We begin with a nanobody seated against acylphosphatase (acyP) from Lacticaseibacillus paracasei, touching it with all three CDR loops. Every structure and every change in binding here is computed, with nothing measured at the bench.

The target sequence is: MVKLAKQIVVRGRVQGVGFRWATKMIADNLDISGTIENRSDGSVFIQAAGEPLNLAKFVAKVKAGPNPYANVSTYEEQPLEDVPNFRGFQVTG

The starting design is: QVQLVESGGGVVQPGRSLRLSCAASGFTFSSYDMGWYRQAPGKQRELVASISDSGGYTEYADSVKGRFTISRDNSKNTMYLQMNSLKPEDTAVYYCARDLFYSEPGYSDYWGQGTQVTVSS

Here is the predicted structure of the unmutated complex.
């Protein structure tokens, strides 16, 4: 089973609008593991790992906004070379 | 288990104020974004205001910006909505909610019974 991992930073209307919990629901449905947290600068930081097709679907849903109140104005990602052993997808902060 | 109890609604004249409260129990309140929704007769439920878990970030529907203020006190497991300059179009049942996932069926499963706000002459 091949897994890819990414770290992602999103900005926009992404805090205080249920972004993290909506994103967790999407991740759980796509069997994506990782973490998501609010940062003090207003951004949301995500680590996500999964099978390549499902990870691509996850990324697309995050970019589009995981619920109607979220608005992603910038999206940045970097690959994670070592895939951490995440246990499910967790809201950490 | 999860309980959300709204209070503070009533009948008021236009231009007056009300403060709604939402008492939460059965979960770690400080870990969740929260929101106030309202539903007028014959209308769909709409998000009025939302607030991040820490209280540092808030959002408002355009129709209430400048008039309503959402806040929370995590030490009391309570969220508030201060509603100033009330208008007849604010007449609705107001609900507090956890998880703000309402765009998917079943994702907005945690809200209270609602409190009626009626603004009339």
């Amino acid at each position: 089973m091949v897994k890819l991992a990414k770290q992602i930073v999103v900005r926009g209307r992404v805090q205080g609008v249920g972004f993290r919990w909506a994103t967790k629901m999407i991740a759980d449905n796509l069997d994506i593991s990782g973490t998501i947290e609010n940062r003090s600068d207003g951004s949301v930081f995500i680590q996500a790992a999964g099978e390549p097709l499902n990870l691509a679907k996850f990324v697309a849903k995050v970019k589009a906004g995981p619920n109607p109140y979220a608005n992603v104005s910038t999206y940045e990602e970097q690959p994670l070379e070592d895939v951490p052993n995440f246990r499910g997808f967790q809201v950490t902060g | 288990q999860v309980q959300l109890v709204e209070s503070g609604g009533g009948v008021v004249q236009p231009g007056r104020s009300l403060r709604l409260s939402c008492a939460a129990s059965g979960f770690t309140f400080s870990s969740y974004d929260m929101g106030w929704y309202r539903q007028a007769p014959g209308k769909q439920r709409e998000l009025v205001a939302s607030i991040s878990d820490s209280g540092g970030y808030t959002e408002y529907a355009d129709s209430v910006k400048g008039r309503f203020t959402i806040s929370r006190d995590n030490s009391k497991n309570t969220m508030y909505l201060q509603m100033n300059s009330l208008k007849p179009e604010d007449t609705a049942v107001y609900y507090c909610a956890r998880d703000l996932f309402y765009s998917e069926p079943g994702y907005s499963d945690y809200w209270g019974q609602g409190t009626q706000v009626t603004v009339s002459s």

Numbering runs sequentially along each chain, not by an antibody scheme. The binder's D33 and D53 form salt bridges with target R20, while D33, S50 and Y57 hydrogen-bond to target backbone. Binder Y32, F101 and Y107 lean on the target helix bearing W21, A22 and M25, and binder L47 and Y102 meet the loop around target Y69. This design is our reference until a candidate improves on it.

We take E59N/Y102F first. Binder E59 rests against target R13 and V17, while Y102 touches target P68 and Y69 and hydrogen-bonds to the latter. All told, this variant is predicted to bind about as before, so the reference stays. N59 keeps only R13, F102 just grazes Y69, and binder L100 loses its backbone hydrogen bond to target N67. Neither the charge nor the hydroxyl seems essential, though the substitutions could offset each other.

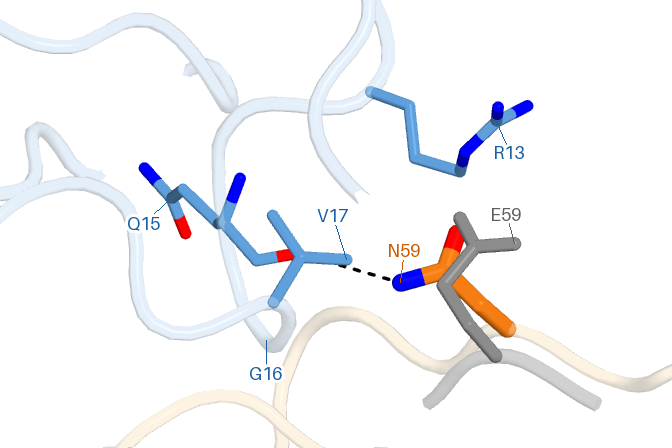
E59N is shown with the old side chain gray, the new one orange, and target R13, Q15, G16 and V17 blue. In every panel, a dashed line is a polar contact in that particular model; a bond that most other predictions lack is treated as absent in the text.

In S52Q/S103W, two serines grow larger: S52 brushes target G16, and S103 brushes target P66 and P68. This candidate is predicted to bind less avidly than the reference, and we set it aside. It cannot be placed reliably on the target, so crowding by the bigger side chains remains a guess.

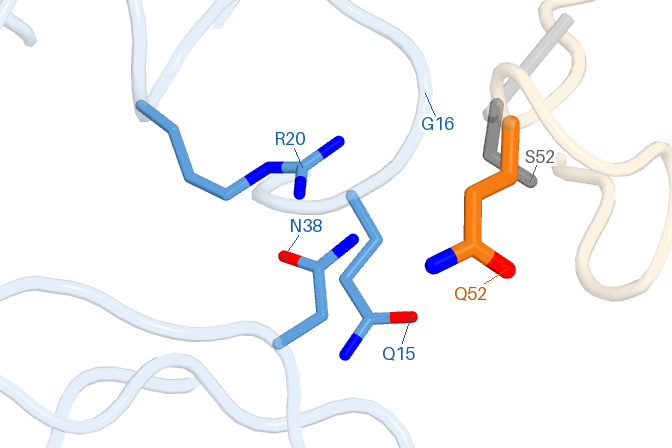
S52Q appears with target Q15, G16, R20 and N38.

Now consider E59N/Y107W, where E59 again starts against target R13 and V17, and Y107 lies on target M25. Predicted binding is stronger, and this becomes the reference. N59 retains R13 and W107 retains M25. Binder D33 gains a hydrogen bond to the backbone of target G16 and binder D99 reaches target W21, while hydrogen bonds to target S40 and N67 disappear. A broader ring may suit the flexible methionine, but neither substitution is tested alone.

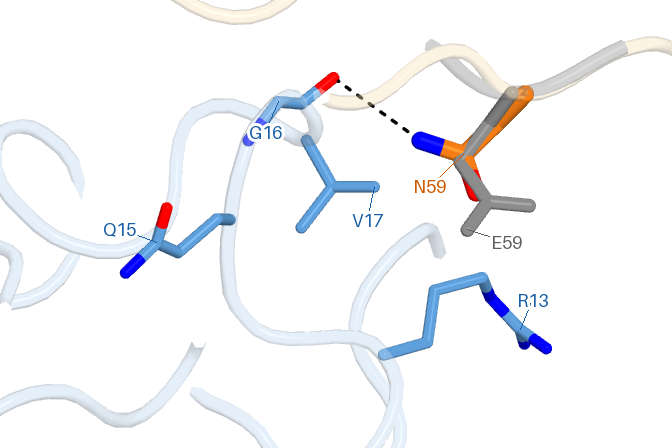
E59N is drawn beside target R13, Q15, G16 and V17.

R98K/E104L/W107Y changes two residues with no lasting target contact and returns the tryptophan on target M25 to tyrosine. Overall, the variant is predicted to bind slightly more strongly, and we carry it forward. Y107 still meets M25, K98 and L104 hold no steady contact, and binder D99 leaves target W21. These contacts do not explain the small gain, but tryptophan appears unnecessary at 107.

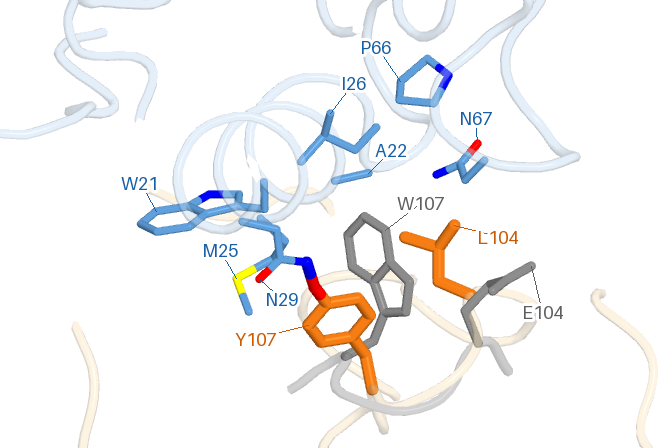
W107Y and E104L are shown with target residues including W21, A22, M25 and N29.

Next is S31T/S52T/L104E. The backbone of S31 hydrogen-bonds to target W21, S52 skims target G16, and L104 has no regular partner. We expect less avid binding than the reference gives, so we leave it behind. T31 keeps its bond, E104 stays free, and T52 presses on target Q15 and G16. CDR3 gains contacts, but binder L47, Y57 and N59 lose their packing against target Y69, G42 and R13, respectively. Both enlargements of position 52 accompany predicted losses, suggesting limited room, although neither is made alone.

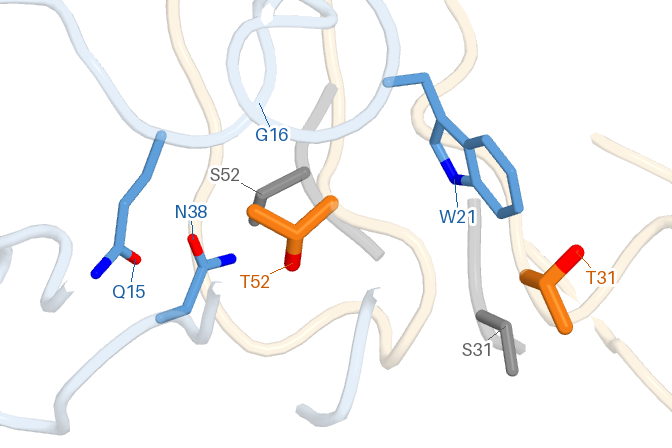
S52T and S31T appear with target Q15, G16, W21 and N38.

With L100F/F101T/L104E we turn to CDR3. L100 sits on target V17 and G18, F101 covers target W21, A22 and M25, and L104 is unengaged. Computed binding is weaker, and the reference stands. F100 adds target Y69 and a backbone hydrogen bond to N67, and E104 reaches M25, but T101 keeps only W21. Binder D33 stops packing against target G18, and binder Y37 loses its hydrogen bond to Y69. Threonine may be too small to replace the ring, or F100 may unsettle its neighbours.

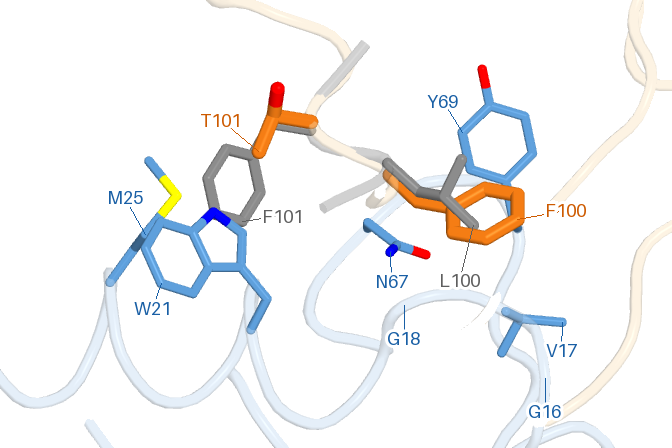
L100F and F101T are drawn with target residues including V17, G18, W21, M25 and Y69.

S31R/L104E replaces the serine whose backbone bonds to target W21, along with the same unengaged leucine. Taken together, these substitutions are predicted to strengthen binding, giving us a new reference. R31 preserves the backbone bond, lies against W21, and hydrogen-bonds to the backbone of target V91. E104 grazes target M25, and binder D99 returns to W21. Arginine's long stem and hydrogen-bonding tip offer a plausible explanation, though we cannot separate its effect from that of L104E.

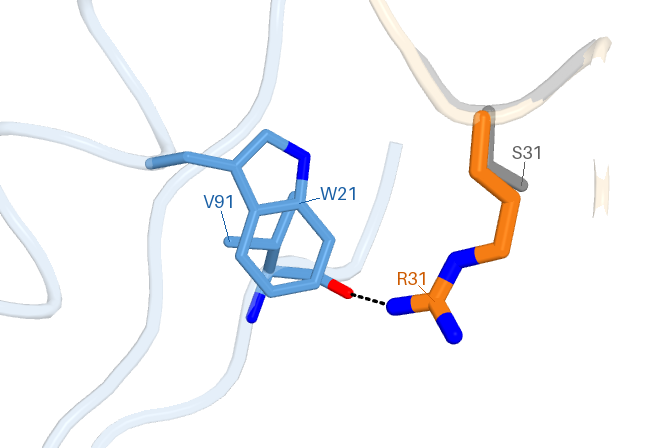
S31R is shown beside target W21 and V91.

Y102P replaces a tyrosine resting against target N67 and P68. This candidate is expected to bind about as well as the reference, which we keep. P102 holds on to P68 alone. Since this substitution is isolated, we can infer that a compact nonpolar ring serves here about as well as an aromatic one.

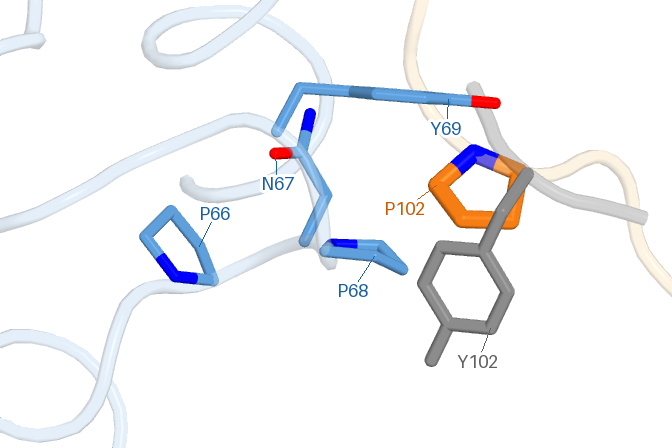
Y102P appears with target P66, N67, P68 and Y69.

S108M alters a serine that makes no consistent contact with the target. Modelled binding is essentially the same, and the reference is unchanged. M108 finds no partner either. Binder Y102 picks up packing and a hydrogen bond at target P66, while hydrogen bonds to target W21 and S40 lapse, along with binder Y37's packing against target Y69. These indirect shifts may cancel.

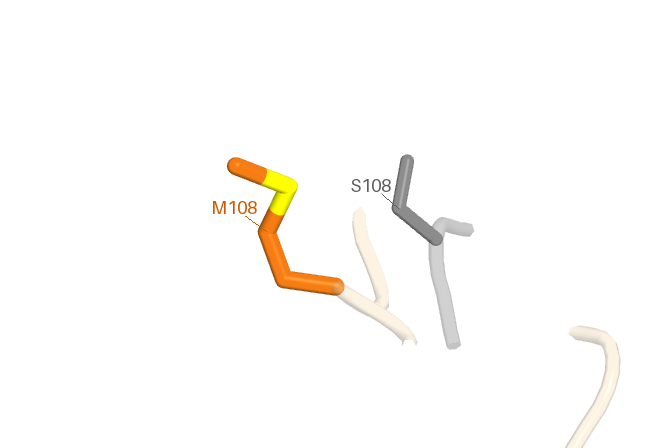
S108M is shown with no target residue near enough to draw.

In K98R/Y102T/S103P, only Y102 starts with steady contacts, at target N67 and P68. On balance, the variant is predicted to bind more weakly, and we drop it. R98 remains unengaged, T102 shifts to target A22, and P103 takes over P68. Binder S52 and F101 gain contacts along target Q15 to V17, but R31 loses its bonds to target W21 and V91, and D33 its packing against target G18. Perhaps a reshaped CDR3 disturbs the seating of CDR1.

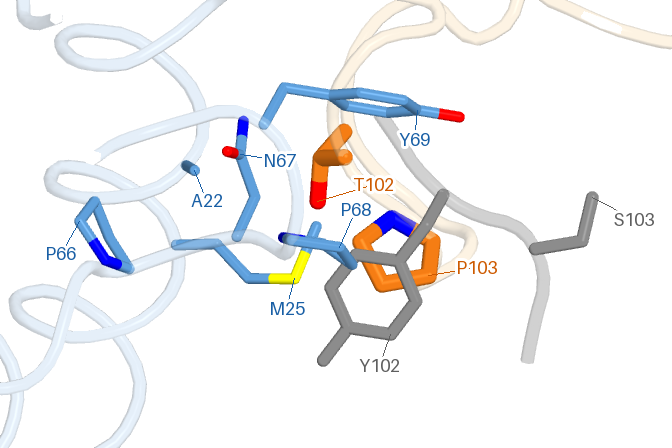
Y102T and S103P are drawn with target A22, M25 and P66 through Y69.

F101Y/Y102T/S103P combines that same pair with a substitution at F101, which in the current reference only skims target Y69. We expect binding much like that of the reference, so nothing is carried forward. Y101 covers target W21, A22 and M25 and hydrogen-bonds to the W21 backbone. T102 retains target N67 and P68, and P103 brushes Y69. Binder L100 regains its bond to N67, while R31 loses its bond to W21 but keeps target V91. The tyrosine may be compensating for a cost of the other substitutions.

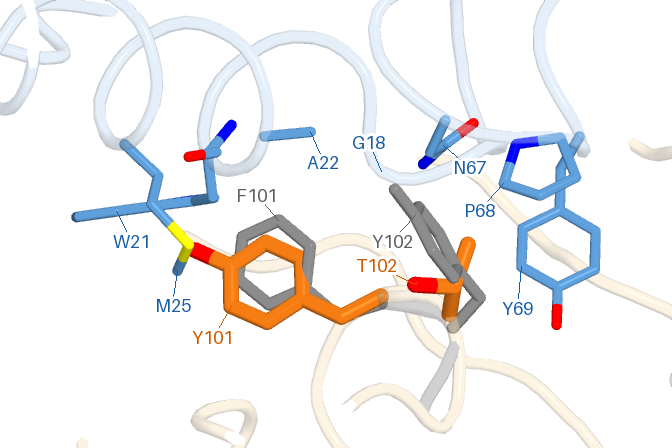
F101Y and Y102T appear with target residues including W21, A22, M25, N67 and P68.

F101Y/S108M again changes the phenylalanine that skims target Y69, now with the unpartnered S108. Predicted binding is stronger, and both substitutions enter the reference. Yet Y101 still only grazes Y69 and M108 has no steady partner, so the contacts leave the gain unexplained. Because S108M alone makes little difference, the tyrosine seems to matter, either by itself or together with methionine.

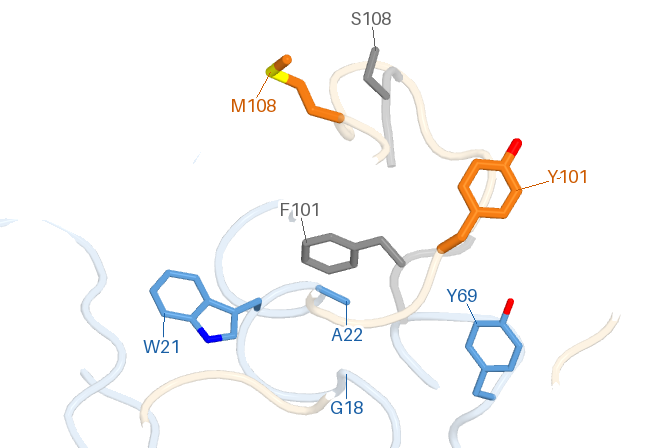
F101Y and S108M are shown with target G18, W21, A22 and Y69.

For Y101W/Y102T/S103P, we start with Y101 lightly touching target Y69, Y102 against target A22 and P68, and S103 free. All told, this variant is computed to bind more weakly, and the reference holds. W101 settles along target N67 to Y69, with a backbone hydrogen bond to N67. T102 and P103 move onto the target helix, where binder E104 meets M25 and hydrogen-bonds to N29. Meanwhile binder Y107 loses M25, and D53 loses its hydrogen bond to target N38. The rearranged loop may displace better contacts than it makes.

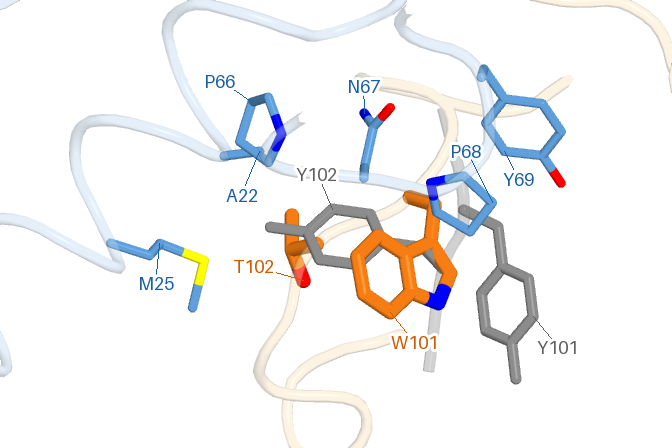
Y101W and Y102T are drawn with target A22, M25 and P66 through Y69.

Y110V exchanges a tyrosine that has no lasting contact with the target. This candidate is expected to bind about as avidly as the reference, and we do not adopt it. V110 is equally uninvolved, suggesting that the interface does not depend on this ring.

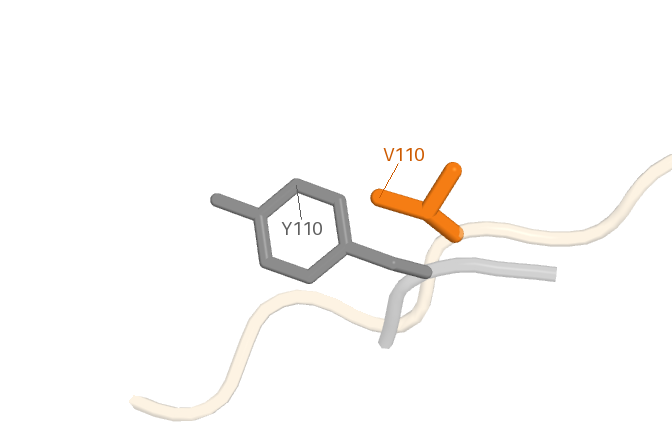
Y110V is shown with no target residue close enough to include.

The best design is therefore the F101Y/S108M candidate, which differs from the start by S31R/E59N/R98K/F101Y/S108M. It is predicted to bind far better than the starting design, with moderate confidence in the modelled interface.

Its sequence is: QVQLVESGGGVVQPGRSLRLSCAASGFTFSRYDMGWYRQAPGKQRELVASISDSGGYTNYADSVKGRFTISRDNSKNTMYLQMNSLKPEDTAVYYCAKDLYYSEPGYMDYWGQGTQVTVSS

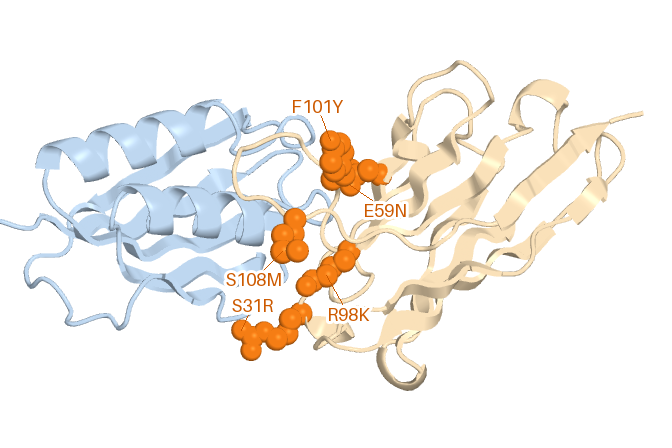
The final complex shows the target in pale blue, the binder in pale orange, and side chains that differ from the start as orange spheres.

So what does this target want? The predictions favor a polar core, with binder D33 and D53 pairing with target R20, and D33, S50 and Y57 bonding to exposed target backbone. Those positions are never varied, so their importance is inferred from contacts. Around them, the favored design sets Y32 and D99 against target W21, Y107 against M25, and Y37, L47 and L100 against Y69. It has a long hydrogen-bond donor at 31 reaching target V91, a neutral amide at 59 beside target R13, and tyrosine at 101 accompanied by methionine at 108. Binder position 102 tolerates proline, and 110 valine.

The predictions also favor keeping 52 small and avoiding Y102T/S103P, which never comes with a gain, though both lessons rest on combined substitutions. Above all, they argue against CDR3 changes that add contacts while loosening the hold of binder D33 on target G18 or D53 on target N38.